User: One aspartate on this target, an ArsR family transcriptional regulator from a Nitrososphaerota archaeon, sits in a cradle of hydrogen bonds from a nanobody's CDR2 loop.

Target: MENQKIKKAILTAMADPEMVNIINSTMYQSKSVYDIIMETKMPHTTAYRKIKWLVEQDLLVVDRICITDEGKKYSLFLSVFRSIVVKYENMKIVIETEQNIDPVNRLTERFFSL

Starting nanobody: EVQLVESGGGQVETGGSLRLSCQASGSTEPPSLSAWFRQRPGKEREFVATITSQSVLITYGSSVKGRFTISRDNAKSTVYLQMNSLKPEDTAVYYCYAAYFGGYSWGQGTQVTVSS

Predicted complex (target, then binder):
């Protein structure tokens, strides 16, 4: 029996084209809210709300915190998963995932640069 | 805003075990990413382990995989590092890190010393 909360979150996100676009935008490179909006063309308030929800459900992760020249902090987000396969077999939903390893490999060097 | 306090460090013989704790204060939600780093004498700070807020993604540095386990208890706002089969090269200051939706915090560090 897998974690039912994460299964529900995955299914919710896969059913929402805007959430899928956010996940796609952040699959291979962590990106700011601004960059996600520019790539996906969605309204600011929608993007902020859905990105926050995806982070709360562990479908996105805050990969890095950046600091502007003026000292303001902003987050870069990365998809937690590289692939998601949903199967409906034997009257059960089975979700197979491949995790995105990039947040791990980048942490060692990135925090000394921020 | 958020303060992280590490505890559980100390001195132990080779082959021993220690459990580090990192308790957060000043926030009601778990961080998106929690991590342990360490700084060995004369070396740069290096990655040890990470865990996401719902424990969906857990990863380890190659030198500690299979010996160290990261876990979390969100009700206690605490992240743990269980260190087994300790070696002298694990001697370091261990730092807790947390990233939130717009900011981050580092702990002040806890010393782990593994003697021969």
């Amino acid at each position: 029996m897998e974690n039912q909360k994460i299964k529900k979150a995955i299914l919710t996100a896969m059913a929402d084209p805007e959430m899928v676009n956010i996940i796609n935008s952040t699959m291979y490179q962590s990106k700011s809210v601004y960059d996600i909006i520019m790539e996906t063309k969605m309204p600011h308030t929608t993007a902020y709300r859905k990105i926050k929800w995806l982070v709360e459900q562990d479908l996105l992760v805050v990969d890095r915190i950046c600091i502007t020249d003026e000292g303001k902090k902003y987050s870069l987000f990365l998809s937690v998963f590289r692939s998601i396969v949903v199967k409906y077999e034997n009257m059960k939903i089975v979700i197979e995932t491949e995790q995105n390893i990039d947040p791990v490999n980048r942490l060692t060097e990135r925090f000394f640069s921020l | 805003e958020v303060q992280l306090v590490e505890s559980g460090g100390g001195q132990v013989e080779t082959g021993g075990s220690l459990r580090l704790s990192c308790q957060a204060s000043g926030s009601t939600e778990p961080p998106s990413l929690s991590a342990w780093f360490r700084q060995r004498p004369g070396k740069e700070r290096e990655f040890v382990a990470t865990i996401t807020s719902q424990s969906v993604l857990i990863t380890y540095g190659s030198s500690v995989k299979g010996r160290f386990t990261i876990s979390r208890d969100n009700a206690k706002s605490t992240v743990y590092l269980q260190m087994n089969s300790l070696k002298p090269e694990d001697t370091a200051v261990y730092y807790c890190y947390a990233a939130y939706f717009g900011g981050y915090s580092w702990g002040q560090g806890t010393q782990v010393t593994v003697s021969s």

How do they fit together?

Expert: That aspartate is D58, numbering each chain sequentially. CDR1 lies against target V61 and V62, CDR3 reaches target F77, and the framework covers the target's last helix. All structures and outcomes here are computed, not measured, and may be mistaken.

User: I'll name binder residues first, then their target partners. T52, S53 and V56 hydrogen-bond to D58, while F101 rests against Y48, I51, K52 and F77. What does T52A/S53K/V56M/F101D do?

Expert: It ranks far lower than the start, which remains the parent. No reliable pose emerges. Removing hydroxyls beside target D58 and putting a charge in a greasy patch are both plausible causes.

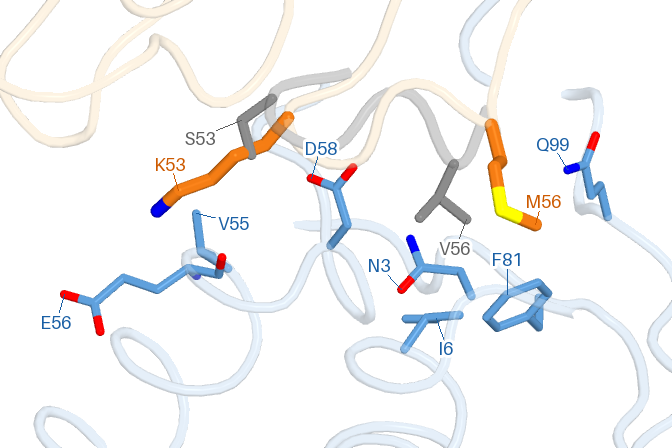
V56M and S53K overlaid on the parent's pose near target I6 and D58, with old side chains gray, new ones orange and target residues blue. Each close-up shows one of several predicted models, with close polar atoms joined by dashes; some don't hold up in repeat predictions, and the text doesn't count them.

User: And S32G/L33N? S32 bonds to V62's backbone, and L33 touches V61 and L107.

Expert: This mutant underperforms in silico. G32 makes no lasting contact, and N33 takes over the backbone bond but gives up leucine's hydrophobic packing, probably a poor trade.

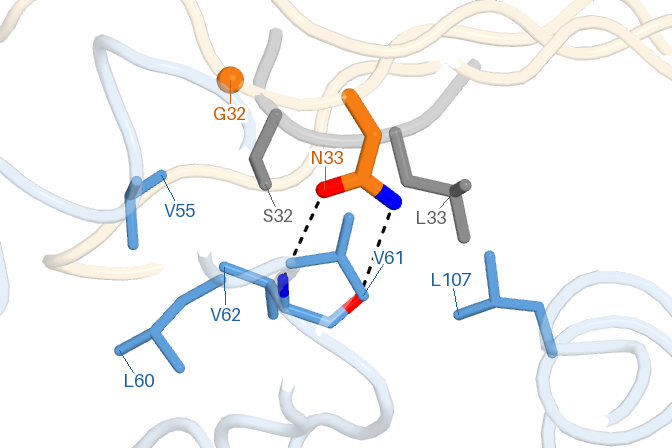
S32G and L33N beside target V61, V62 and L107.

User: What about F101I, replacing the ring against Y48, I51, K52 and F77?

Expert: It ranks higher and becomes the parent. Isoleucine contacts target K52, V55 and F77, suggesting that a compact, branched hydrophobe fits this patch better.

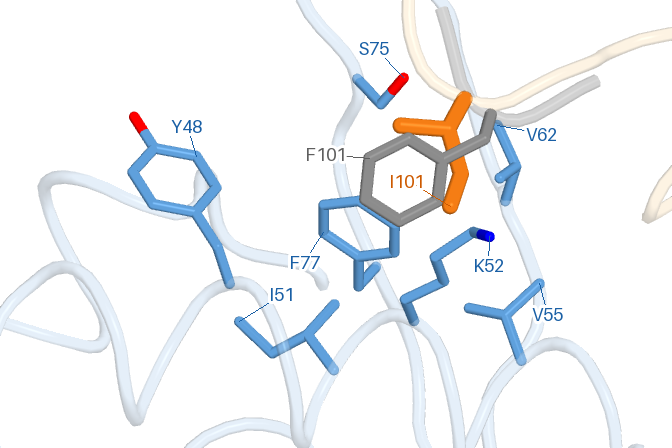
F101I among target K52, V55 and F77.

User: S32 and A99 contact V62, L33 touches V61, and G102's backbone bonds to S75. How does S32N/L33M/A99T/G102L fare?

Expert: It is expected to be a much weaker binder. N32 and M33 add contacts, but T99 only grazes target V62 and L102 loses glycine's bond. Disturbing CDR3 may outweigh the gains in CDR1.

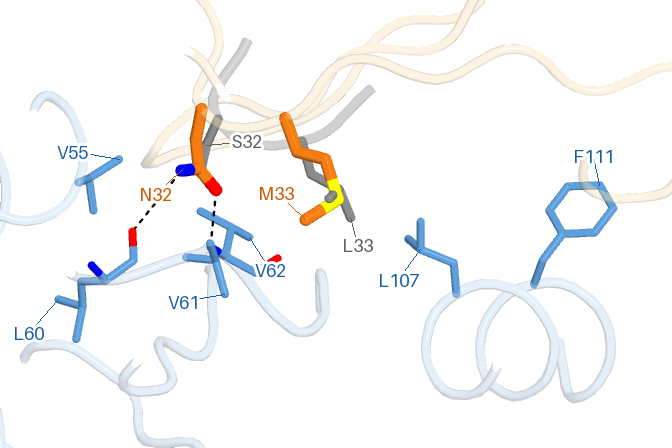
S32N and L33M near target V55, V62 and L107.

User: And T52K/G103W? T52 bonds to D58 and touches V61, while G103 skims I65 and K73.

Expert: It underperforms badly in silico, without a dependable pose. Either bulky newcomer could crowd the interface.

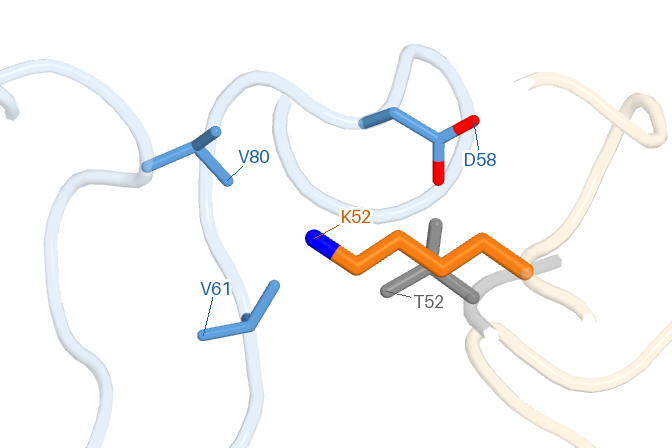
T52K beside target D58 and V61.

User: A35 has no stable partner, and Y104 lies on I65 and K73. What comes of A35T/Y104R?

Expert: The ranking is about level, so the parent stays. T35 remains uninvolved and R104 still reaches target I65, so tyrosine seems dispensable.

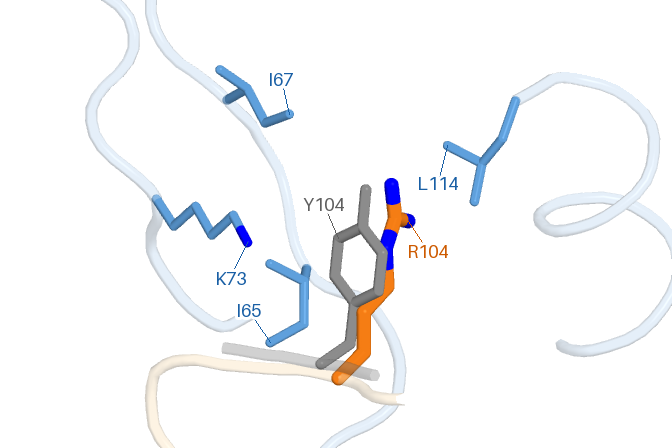
Y104R near target I65 and K73.

User: What of T50N/S55E/L57P/A99P? T50 brushes L107, S55's backbone bonds to D58, L57 touches Q99 and A99 touches V62.

Expert: It ranks far lower and cannot be placed with confidence. The prolines may distort the loops, though neither is tested alone.

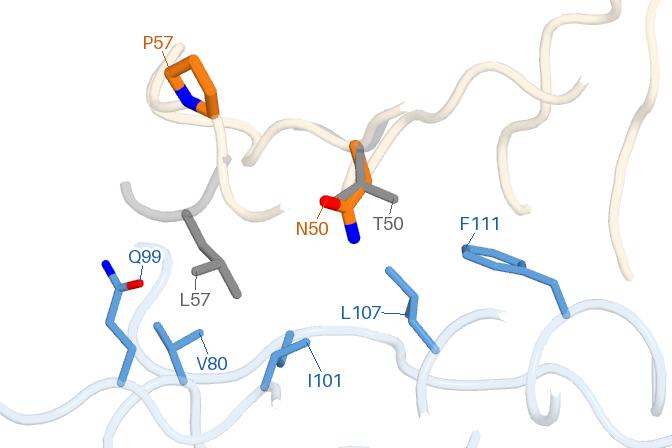
L57P and T50N overlaid on the parent's pose near target Q99 and L107.

User: G103 skims I65 and K73, and Y104 leans on both. How about G103S/Y104H?

Expert: This pair outperforms the parent in silico and is carried forward. H104 keeps target I65 in contact, while S103 only grazes it. The contacts don't explain the gain.

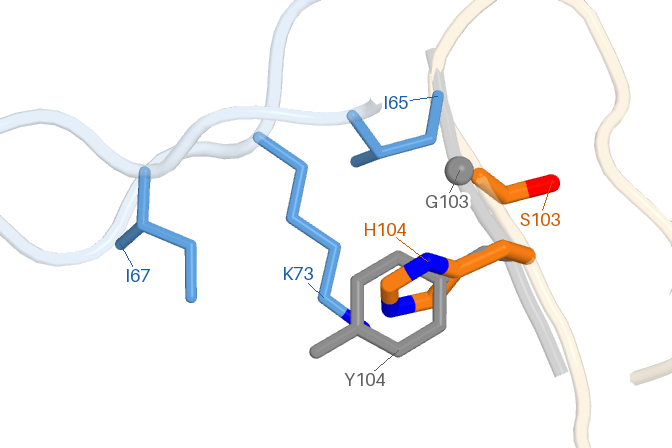
G103S and Y104H beside target I65 and K73.

User: And T52K/G102Q, where the old residues bond to D58 and S75 respectively?

Expert: A much weaker binder is expected, with no trustworthy pose. Lysine could pair with aspartate in principle, but may be too long here. Losing the glycine could also contribute.

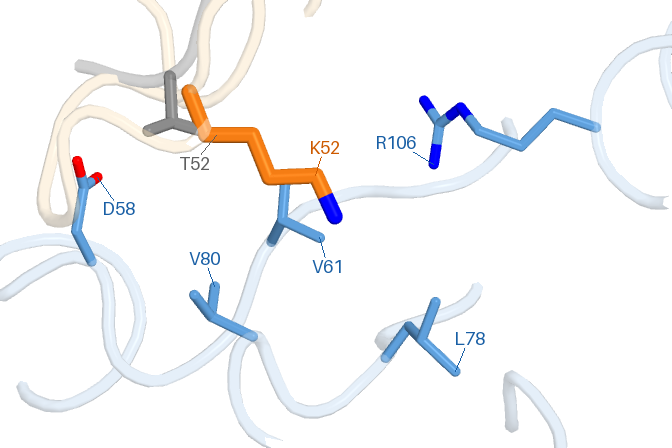
T52K overlaid on the parent's pose near target D58 and V61.

User: T52 contacts D58 and V61, and Q54 bonds to K5 and, through its backbone, D58. What does T52S/Q54L do?

Expert: It ranks about the same and isn't kept. Both bonds to target D58 survive, suggesting that the hydroxyl matters most at binder position 52, and the backbone at 54.

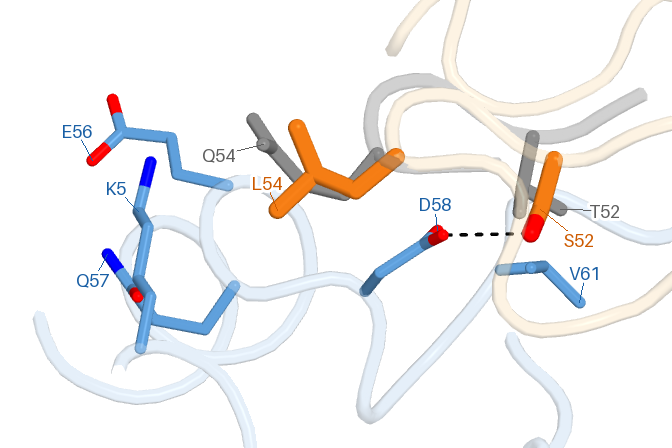
T52S and Q54L around target K5, Q57 and D58.

User: Binder I101 sits against K52, V55 and F77. What happens with I101T?

Expert: It ranks lower. Threonine makes only glancing contacts, probably being too small and polar for this patch.

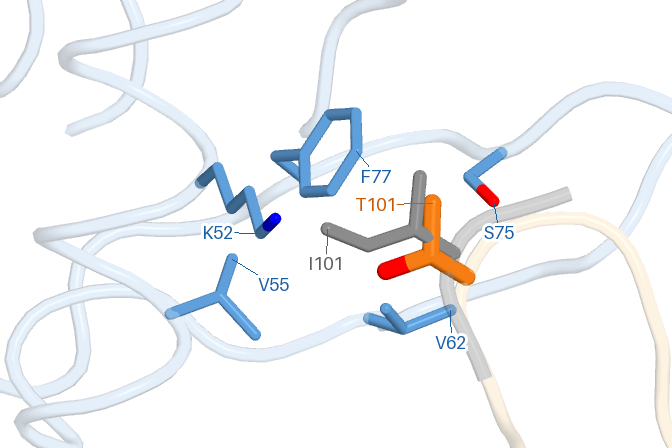
I101T facing target K52, V55 and F77.

User: And T52G/V56T/I101V/S103G? T52 bonds to D58, V56 nestles against I6, D58 and F81, I101 fills that same patch, and S103 brushes I65.

Expert: It underperforms heavily in silico, and the pose shifts. V101 keeps isoleucine's partners, but binder positions 52 and 55 lose their bonds to target D58, and T56 leaves target F81. Although T56 bonds to the aspartate, a loosened CDR2 seems the likeliest cause.

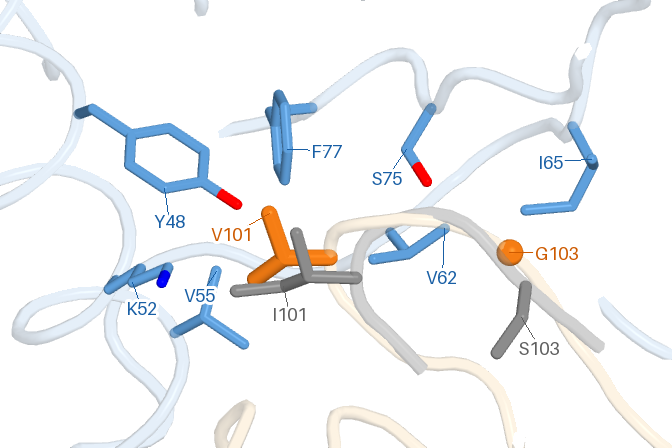
I101V and S103G near target V55, I65 and F77.

User: Q54 bonds to K5 and D58, T59 grazes target I101, and Y97 and S103 just reach I65. How does Q54G/T59D/Y97A/S103A do?

Expert: It is expected to be a stronger binder and becomes the parent. The pose shifts: G54 keeps its backbone bond to target D58, D59 meets target N105, A97 meets target F112, and A103 still skims target I65. Removing the tyrosine may let the target's last helix settle differently against the framework, but no single substitution can take the credit.

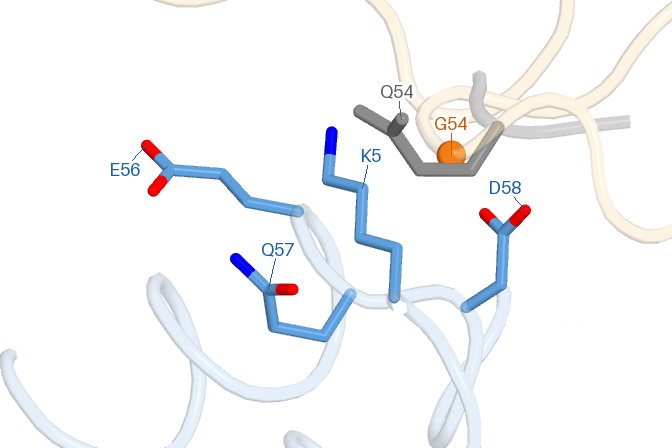
Q54G beside target K5 and D58.

User: In this pose T50 bonds to T108, L57 touches target I101 and V104, G102 bonds to S75, and S105 brushes F112. What about T50I/L57I/G102N/S105L?

Expert: The mutant ranks far lower. I50 and L105 hold no steady contacts, I57 moves to target V80 and Q99, and N102 loses glycine's bond. Both the helix contacts and CDR3 appear to suffer.

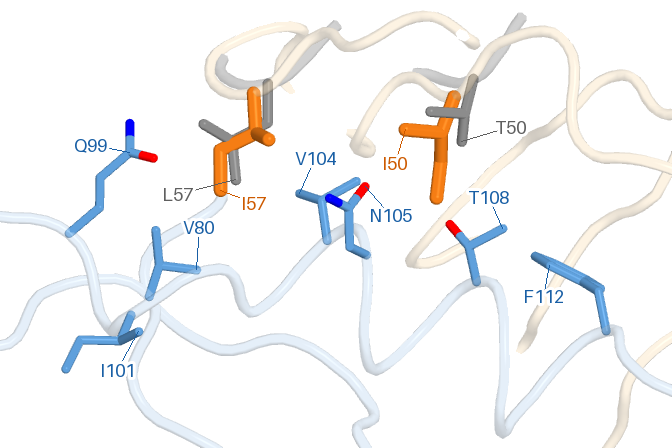
T50I and L57I near target Q99, V104 and T108.

User: And G54S/S105T? G54's backbone bonds to D58, and S105 grazes F112.

Expert: It ties roughly with the parent in silico and is set aside. S54 adds a bond to the backbone of target E56 without evident benefit, and T105 stays peripheral.

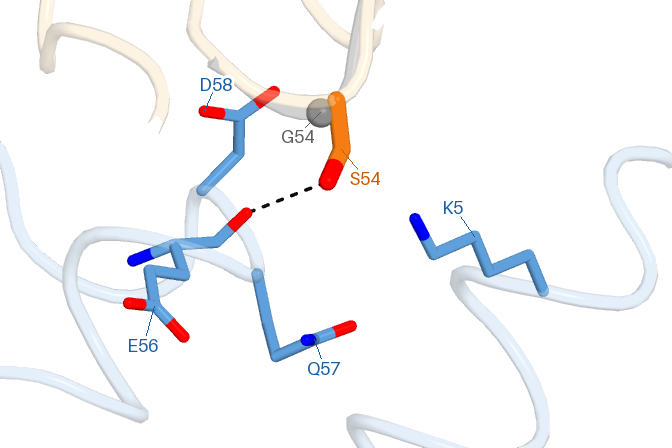
G54S beside target E56, Q57 and D58.

User: With G54 on D58 and binder I101 against V55 and F77, what does G54N/I101Y give?

Expert: It ranks much lower, and its pose is uncertain. Since position 54 accepts several side chains, tyrosine's large, polar-tipped ring is the likelier cause.

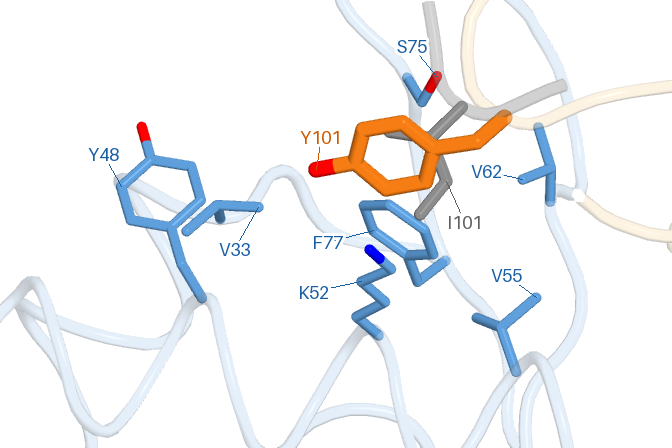
I101Y among target K52, V55 and F77.

User: How about S32W, replacing the serine bonded to V62's backbone?

Expert: It is expected to be a far weaker binder. Tryptophan spreads over target V55, V61, V62, L107 and F111, but the hydrogen bond disappears and binder L33 loses target L107. Extra bulk apparently cannot replace a small, well-placed hydroxyl.

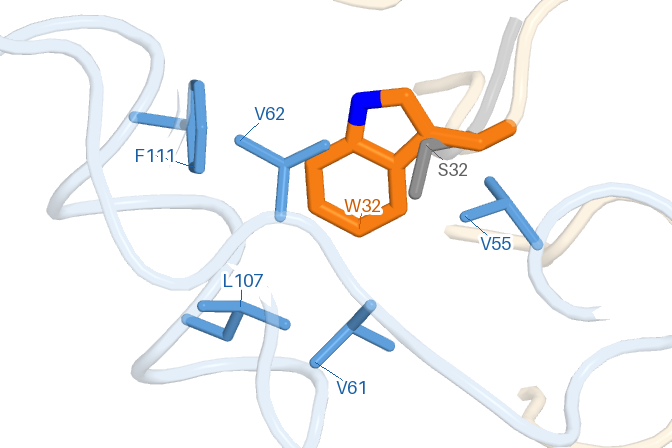
S32W against target V61, V62 and L107.

User: G102 bonds to S75, and H104 now lies on F111 and F112. What does G102N/H104E do?

Expert: In silico it underperforms by a wide margin. N102 again loses the backbone bond, and E104 keeps only target F111. The loop may need glycine's flexibility, and a carboxylate probably suits those rings poorly.

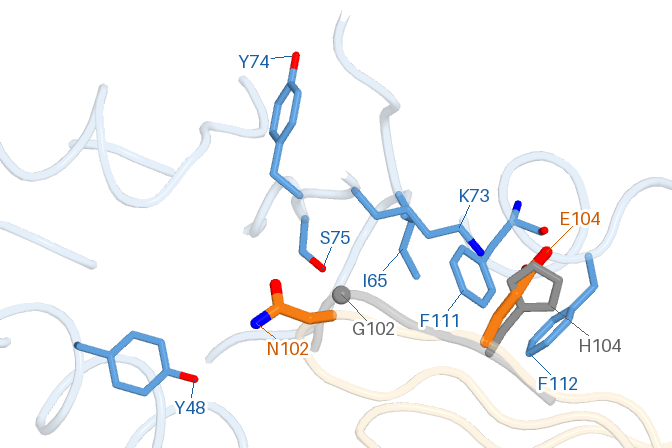
G102N and H104E near target S75, F111 and F112.

User: And S34T/S53K/G102N/A103S? S34 has no stable partner, S53 bonds to E56 and D58, G102 bonds to S75, and A103 brushes I65.

Expert: It ranks far lower, with no convincing pose. S53K and G102N are the main suspects, as both alter hydrogen-bonding positions.

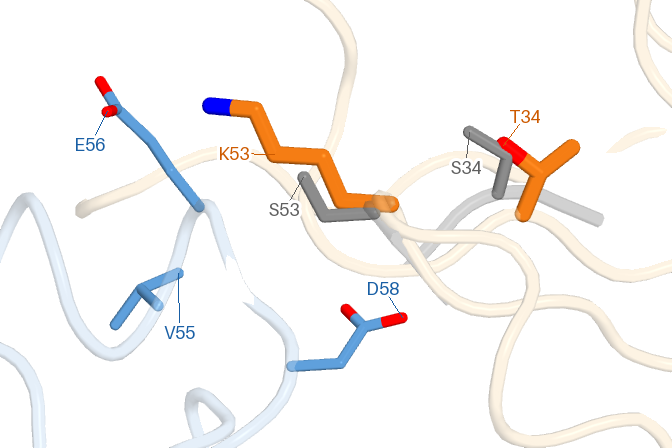
S53K and S34T with target V55, E56 and D58.

User: Which design comes out best?

Expert: The one carrying Q54G/T59D/Y97A/F101I/G103A/Y104H, which ranks far higher than the start and has a confidently predicted interface.

Its sequence: EVQLVESGGGQVETGGSLRLSCQASGSTEPPSLSAWFRQRPGKEREFVATITSGSVLIDYGSSVKGRFTISRDNAKSTVYLQMNSLKPEDTAVYYCAAAYIGAHSWGQGTQVTVSS

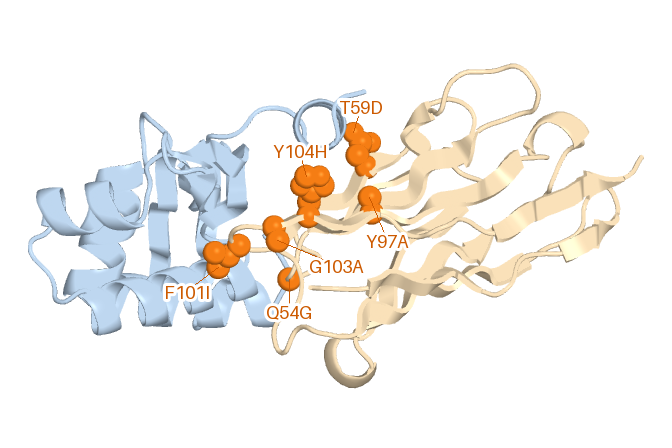
The final complex, with the target pale blue, the binder pale orange and side chains that differ from the start as orange spheres.

User: What does this target want from a binder?

Expert: The predictions favor a CDR2 that surrounds target D58 with backbone bonds and a small hydroxyl side chain at position 52, while binder V56 covers target I6. In CDR1 they favor serine at 32 for the backbone of target V62, beside a hydrophobe at 33. In CDR3 they favor isoleucine at 101 against target V55 and F77, then glycine at 102 for target S75. The target's last helix rests on binder F37, F47, T50, H104 and W106, with a small residue at 97.

They disfavor tryptophan at binder position 32 and polar residues at 101. Lysine at 52 or 53 and any replacement of G102 also look best avoided, though that evidence comes only from combined substitutions.